Designing a minibinder for an Acetobacter orientalis response regulator

The target is a response regulator transcription factor from Acetobacter orientalis.

Target sequence: MFHKIPKEQNLIVILDDDKDVQFSLDSLLRSVVFTTLVFSSTDEFLTMPLPPQACCMLLDVKLGNVNGLDFLEEMAQRGLTLPVIIITGHGDIPMAVRGIKSGATDFLSKPYKDTVLLNAIADLLEKWRNNQESQEKKNKRLIITRR

Starting binder sequence: SGEEELERALLERFGGAYRRYRAARREAEARGMSPEEIREYTAQERERFEVLLEAMRQDPRYARVAEEILEAQ

This is the structural model for those sequences.
């Protein structure tokens, strides 16, 4: 599944204020082939430019006093292109649906199985690869048809 | 057109989620799980698929595609 993840696209951003969740996600993802960058708050996240290796974000809906979906919508308005998988507690379906409609790539409820999380990431990375191929074909066509 | 490319991407997302649900279900059956155990074992794969479908149903651009996917089940 993840045997050939390019170093240029192997960083998972984790935005969740629960330290046990942060540790579990970090341990799981590093055991596969990813590196992680962990933030406990939106303020902390906003103070750092994202590395170009970032390939997706795991975003908790409840971030202390901040609603993660409000944050997602704000970042989309600012032009965030990083794909997002929303993670929330205990089957909050209306929040999950809102997140998908706001542009999130996928949704998981806690507690989630490791395989479901890894499959969601794999599906997201497959989409990213297809977008890169489409952009390359468009660029080649523009070069050939210049003037 | 951009709408055709978007429609293809959405079908791919829902198809992938459904295939992963089907695979999880086959694994649970192969392990000899009871119907209740199968429901629990596959609950998150089913939830992921169902959330994607509900989001599509609520968007007029994709509601018909969502219904066609459900009927093909």
């Amino acid at each position: 599944m993840f045997h050939k993840i390019p170093k240029e696209q192997n960083l998972i951003v984790i935005l969740d204020d629960d330290k046990d969740v942060q540790f579990s996600l970090d341990s799981l993802l590093r055991s596969v082939v990813f590196t992680t960058l962990v933030f406990s708050s939106t303020d902390e996240f906003l103070t750092m430019p994202l590395p170009p290796q970032a390939c997706c974000m795991l975003l908790d809906v409840k971030l202390g006093n901040v609603n993660g979906l409000d944050f997602l919508e704000e970042m989309a308005q600012r032009g965030l292109t990083l794909p997002v998988i929303i993670i929330t507690g205990h089957g909050d379906i209306p929040m999950a649906v809102r997140g998908i409609k706001s542009g999130a790539t996928d949704f998981l409820s806690k507690p989630y199985k490791d395989t479901v999380l890894l499959n969601a990431i794999a599906d997201l990375l497959e989409k990213w690869r297809n977008n890169q191929e489409s952009q390359e074909k468009k660029n080649k066509r523009l070069i050939i048809t210049r003037r | 057109s951009g709408e055709e490319e978007l429609e293809r991407a959405l079908l791919e997302r829902f198809g992938g989620a459904y295939r992963r649900y089907r695979a999880a279900r086959r694994e649970a059956e192969a392990r000899g799980m009871s119907p209740e155990e199968i429901r629990e074992y596959t609950a998150q794969e089913r939830e992921r698929f169902e959330v994607l479908l509900e989001a599509m149903r609520q968007d007029p651009r994709y509601a018909r595609v969502a219904e066609e996917i459900l009927e093909a089940q």

All structures and outcomes here are computed predictions, not laboratory measurements.

Binder Glu47, in helix 2, lies against target Ile93 and Phe107 and hydrogen-bonds to Ser109. What does E47Y do?

Result: The predicted effect is strongly positive, and this variant becomes the parent sequence. The binder shifts, and Tyr47 hydrogen-bonds to target Thr88 and the Asp92 backbone while contacting Gly91, Ile93, Ala96 and Phe107 through Ser109. The ring probably fills this partly hydrophobic pocket better, outweighing binder Arg20's lost contacts with target Asn119 and Asp123.

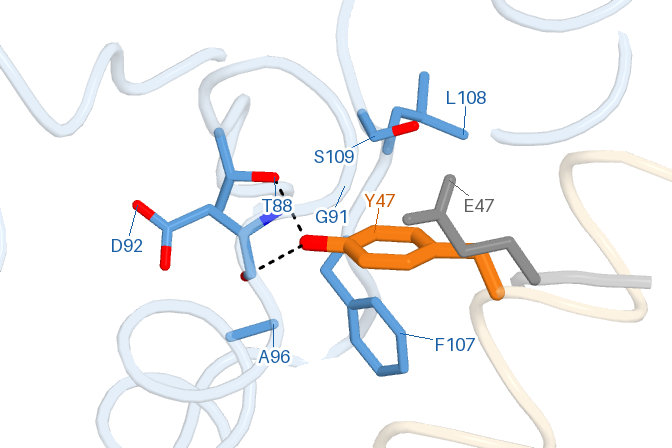
E47Y, with the old side chain gray, the new one orange, and target residues including Thr88, Asp92 and Phe107 blue. Only one of the repeated predictions is pictured each time, with dashes for its possible hydrogen bonds; the text goes by what most predictions agree on, which may be fewer bonds.

Binder Val51 sits among target Ile93, Ala96, Val97, Ile100 and Phe107. How does V51F fare?

Result: It is expected to reduce affinity greatly. No reliable binding arrangement emerges, perhaps because a space suited to valine cannot hold a ring.

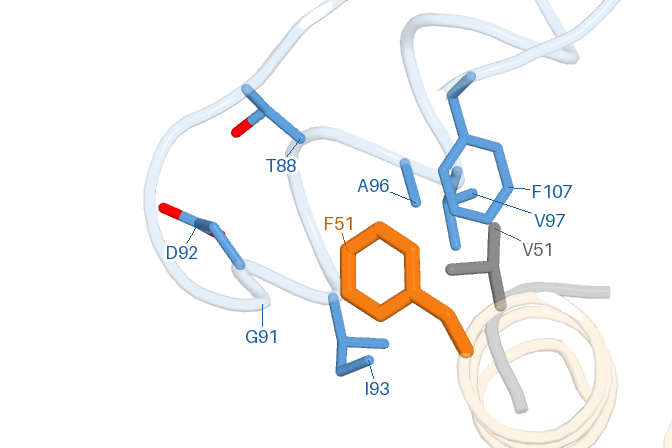
V51F beside target Ile93, Ala96, Val97 and Phe107.

Binder Arg48 forms a salt bridge with target Asp106 and rests on Phe107. What follows from R48F?

Result: The predicted effect is strongly negative. Phe48 still touches target Phe107, but the salt bridge disappears, as do contacts from binder Tyr47 to target Leu108 and binder Val51 to target Ile100. Hydrophobic contact apparently cannot replace the charge pair.

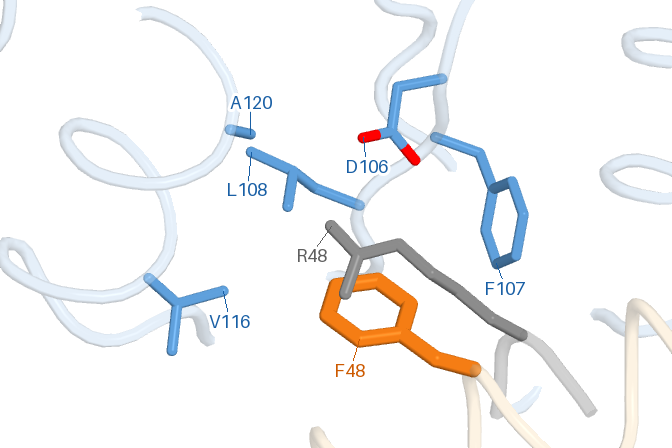
R48F near target Asp106 and Phe107.

Binder Tyr47 occupies the pocket around target Thr88, Asp92 and Phe107. What happens with Y47K?

Result: Predicted affinity falls sharply, and the binder's placement becomes uncertain. A flexible, charged lysine probably reproduces neither the ring's broad packing nor the hydroxyl's bonding geometry.

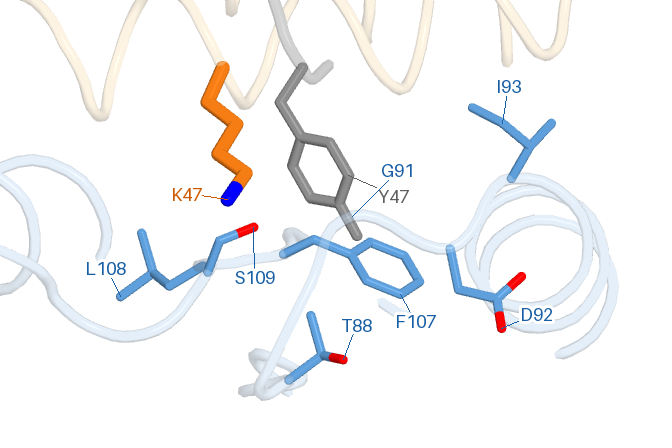
Y47K with target Thr88, Asp92 and Phe107.

Binder Leu6, in helix 1, has no consistent target contact. Does L6I matter?

Result: It is expected to enhance affinity and joins the parent sequence. Ile6 also lacks consistent contact, so the interface offers no explanation.

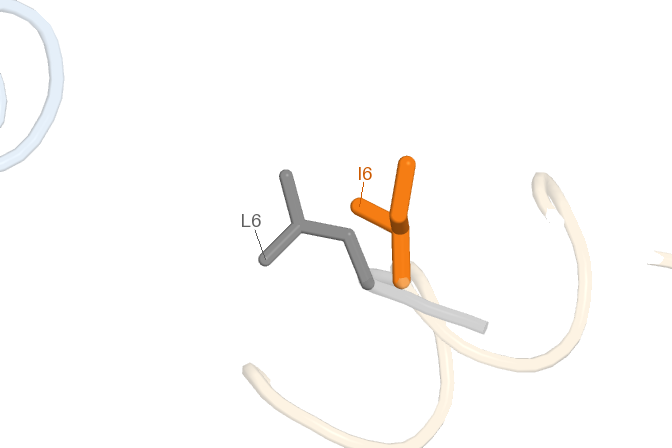
L6I, with the old binder overlaid on the new pose and no target residue close enough to draw.

Binder Leu10, also in helix 1, makes no lasting contact with the target. What is the effect of L10N?

Result: The predicted effect is negative. Asn10 gains no steady partner in this variant; removing a hydrophobic side chain without compensation may disturb the binder's own packing.

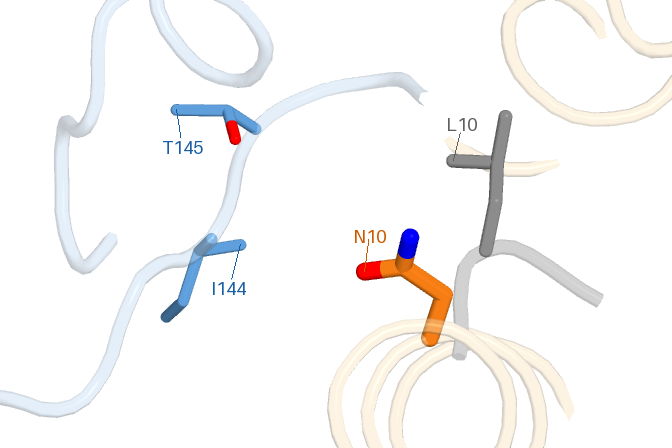
L10N with target Ile144 and Thr145.

Binder Gln44 hydrogen-bonds to the target Ser109 backbone and touches Val116, while binder Met33, in a loop, and Tyr41, in helix 2, lack steady target contacts. How does M33L/Y41F/Q44E compare with the parent sequence?

Result: A large drop in affinity is expected. Leu33 and Phe41 gain no contacts, and Glu44 keeps target Val116 but loses the hydrogen bond. Binder Tyr47 also loses target Leu108. This variant alone cannot assign the loss to one substitution.

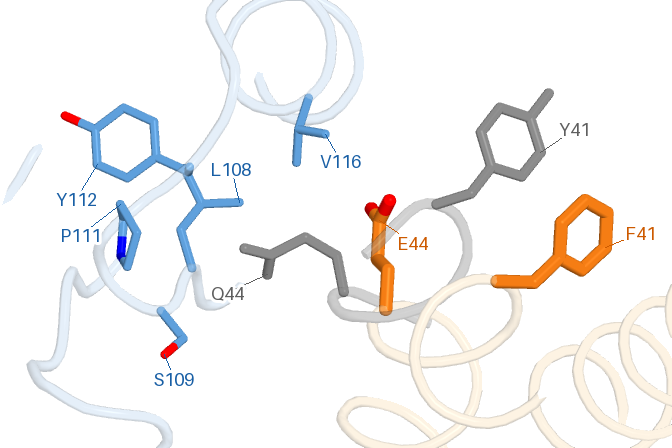
Y41F/Q44E near target Ser109, Tyr112 and Val116.

What about Q44E alone, again replacing the glutamine that meets target Ser109 and Val116?

Result: The predicted effect is strongly negative, so Q44E suffices for a large loss here. Glu44 touches target Tyr112, Lys113 and Val116, bonding to the backbone of Lys113 instead of Ser109, and binder Tyr47 again loses target Leu108. In this parent sequence, glutamine's ability to donate a hydrogen bond may help seat the helix.

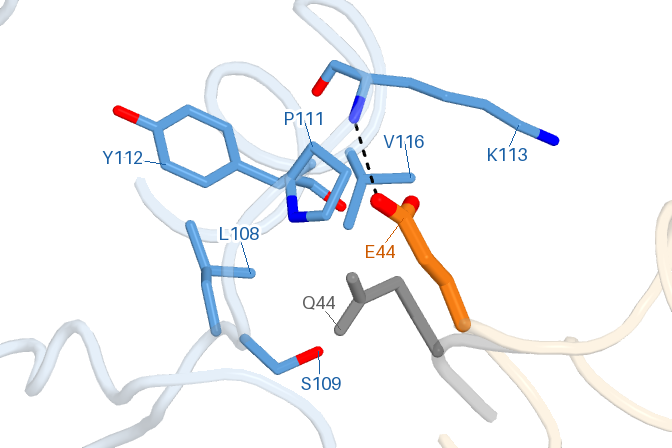
Q44E with target Ser109, Tyr112, Lys113 and Val116.

Binder Leu52 only grazes target Ile100 and Phe107. What does L52F change?

Result: Predicted affinity is about the same, and the parent sequence keeps leucine. Phe52 meets both target residues more fully, with no evident benefit.

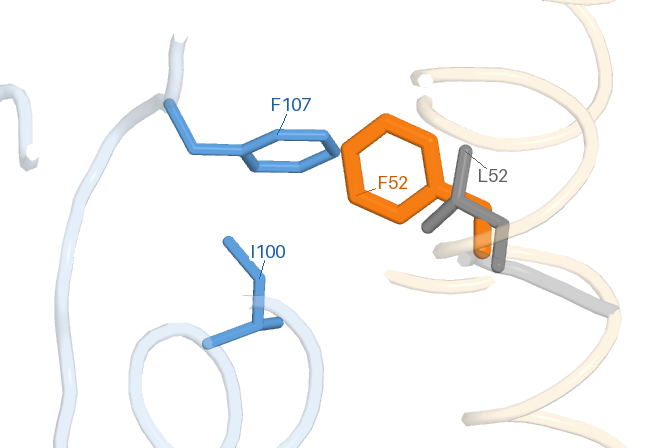
L52F beside target Ile100 and Phe107.

With binder Ile6 in place, Val51 contacts target Ile93, Ala96, Val97 and Phe107. How does V51F fare here?

Result: Again the predicted effect is strongly negative. The complex cannot be modelled with confidence, consistent with crowding at this position.

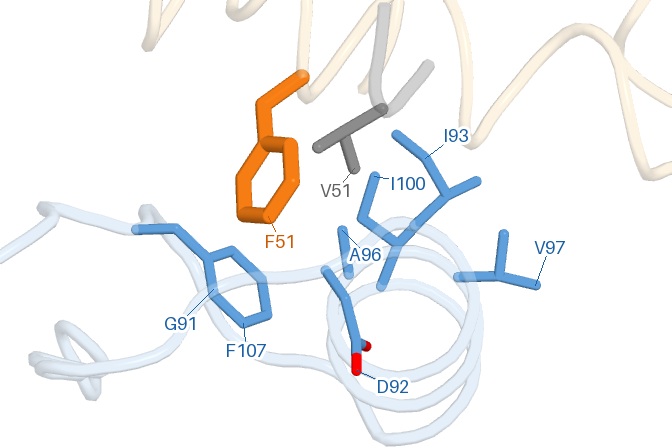
V51F among target Ile93, Ala96, Val97 and Phe107.

Binder Leu10, Ala43 and Arg61, in helices 1, 2 and 3 respectively, have no regular target partners. What does L10N/A43W/R61E do?

Result: The combination is expected to enhance affinity, and all three substitutions enter the parent sequence. Asn10 touches target Ile100 and hydrogen-bonds to its backbone, Trp43 lies against target Ser109, Lys110 and Pro111, and Glu61 has no steady contact. Binder Ile6 now reaches target Lys101 and Gly103, and binder Glu7 forms a salt bridge with that lysine, although binder Gln58 loses its hydrogen bond to it. A broader interface may explain the gain, but no substitution earns individual credit, and L10N alone is unfavorable.

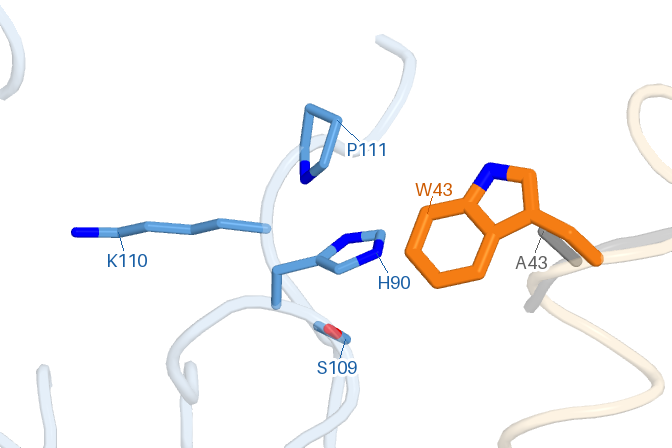
A43W with target His90, Ser109, Lys110 and Pro111.

Binder Arg13, in helix 1, hydrogen-bonds to the target Ala104 backbone and touches Thr105. What comes of R13W?

Result: The predicted effect is negative. Trp13 contacts target Ile100, Thr105, Phe107 and Ile144, but the backbone bond is gone. Helix 1 gains contacts with target Arg141, Ile143 and Ile144 while losing those with Lys101 and Gly103, apparently a poor exchange.

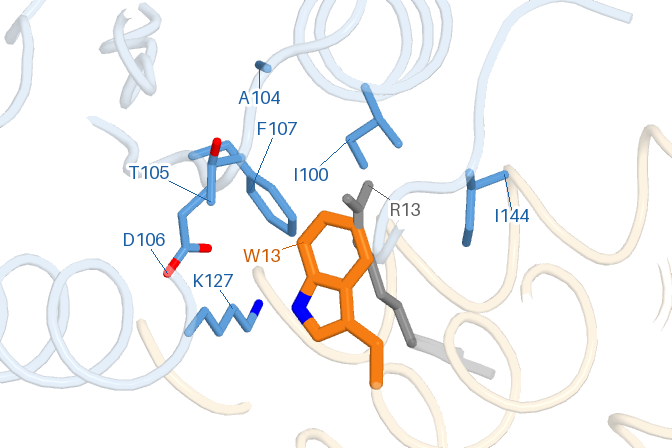
R13W near target Ile100, Ala104, Thr105 and Ile144.

Binder Tyr47 hydrogen-bonds to target Thr88 and the Asp92 backbone, with its ring against Ile93 and Phe107. What is the effect of Y47F, which removes the hydroxyl?

Result: It is expected to reduce affinity greatly. Phe47 retains similar packing but loses both hydrogen bonds, and helix 1 loses links to target Ile100 and Lys101. Despite some new contacts elsewhere, the hydroxyl appears central to anchoring the binder.

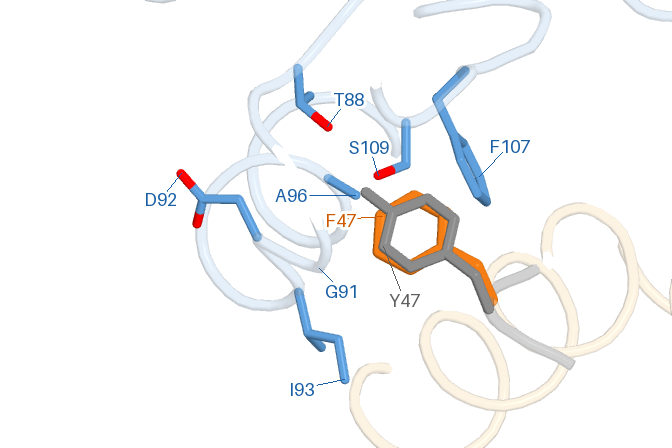
Y47F with target Thr88, Asp92 and Phe107.

In the current parent sequence, binder Gln44 touches target Leu108 and hydrogen-bonds to the Ser109 backbone. What does Q44E do here?

Result: The predicted effect is positive, and Glu44 is carried forward. It merely brushes target Val116, while binder Trp43 trades target Pro111 for Gly91, and binder Ala55 loses target Val97. Glutamate's own contacts do not explain the gain. The reversal follows L10N/A43W/R61E; perhaps the neighboring tryptophan makes glutamine's hydrogen bond dispensable.

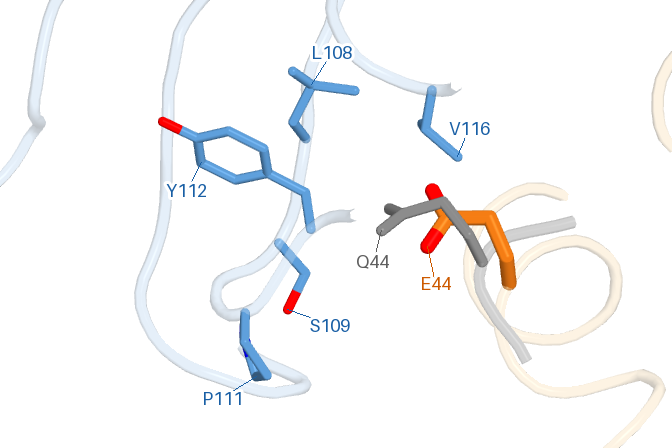
Q44E beside target Leu108, Ser109 and Val116.

Binder Val51 still nestles against target Ile93, Ala96, Val97 and Phe107. How does V51F behave alongside binder Trp43 and Glu44?

Result: Expected affinity drops steeply, with no dependable placement of the binder. The same outcome in different parent sequences suggests a persistent size limit.

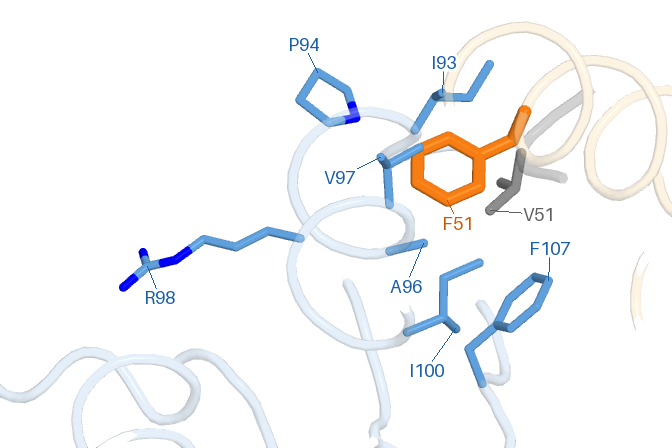
V51F overlaid on the earlier design's pose, with target Ile93, Ala96, Val97 and Phe107.

Binder Arg48 pairs with target Asp106, lies against Phe107 and hydrogen-bonds to that residue's backbone. What happens with R48V?

Result: The predicted effect is strongly negative. Val48 keeps contact with target Phe107 but makes neither polar interaction, and binder Trp43 loses target Gly91 and Ser109. As with R48F, the likely cause is the loss of a long, positively charged side chain opposite the aspartate.

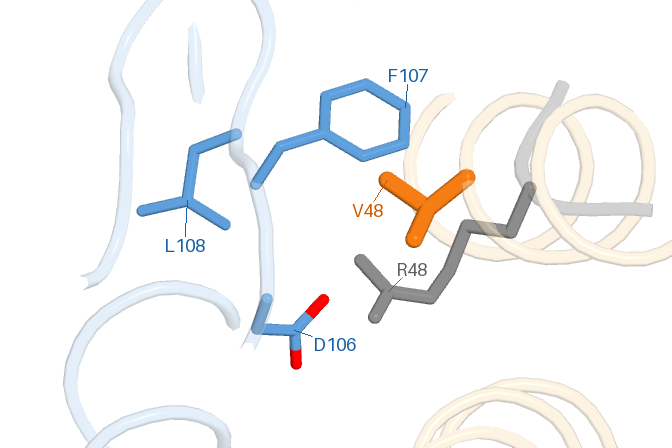
R48V with target Asp106, Phe107 and Leu108.

Binder Leu52 now rests against target Ile100 and Phe107. What does L52F do in this setting?

Result: It is expected to reduce affinity greatly, and no trustworthy complex emerges. The ring is tolerated when leucine only grazes these residues, so the closer fit may now leave too little room.

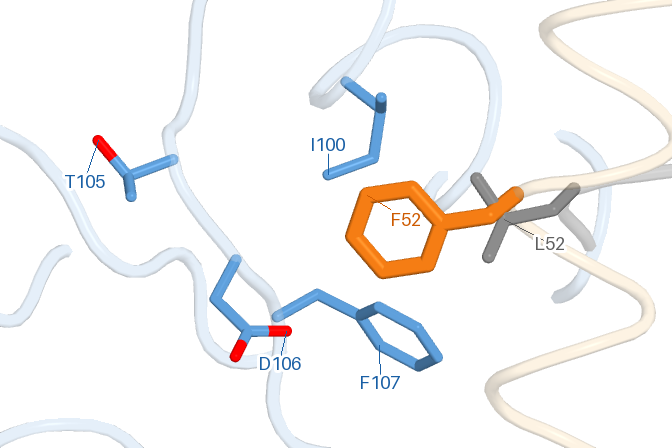
L52F near target Ile100, Thr105 and Phe107.

The best design overall carries L6I/L10N/A43W/Q44E/E47Y/R61E. Its interface is modelled with confidence, and it is predicted to bind far better than the starting design.

Final binder sequence: SGEEEIERANLERFGGAYRRYRAARREAEARGMSPEEIREYTWEERYRFEVLLEAMRQDPEYARVAEEILEAQ

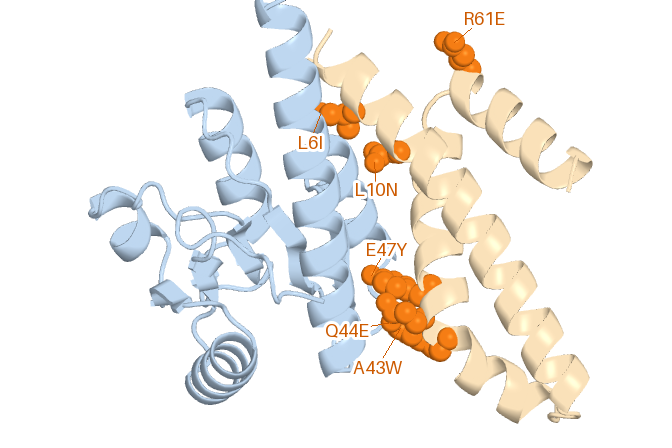
The final complex, with the target pale blue, the binder pale orange, and side chains that differ from the start as orange spheres.

The predictions favor a binder whose helix 2 covers the hydrophobic surface around target Ile93, Ala96, Val97, Ile100 and Phe107, held by polar anchors. Binder position 47 calls for tyrosine, with a ring to fill the pocket and a hydroxyl to reach target Thr88 and Asp92. Position 48 calls for arginine opposite target Asp106. Compact valine suits binder position 51, and leucine suits 52.

Around this core, the favored binder places Trp43 against target His90, Gly91 and Ser109. Its helix 1 contributes Ile6 and Glu7 at target Lys101, Asn10 at the target Ile100 backbone, and Arg13 at target Thr105. Binder Asn10 and Trp43 are supported only as a combination with Glu61, and Glu44 is favored only once that combination is present.

The predictions argue against phenylalanine or lysine at binder position 47, hydrophobic replacements at 48, phenylalanine at 51 and tryptophan at 13. Phenylalanine at 52 is neutral at best, and strongly disfavored in the final design, where leucine already fits against the target.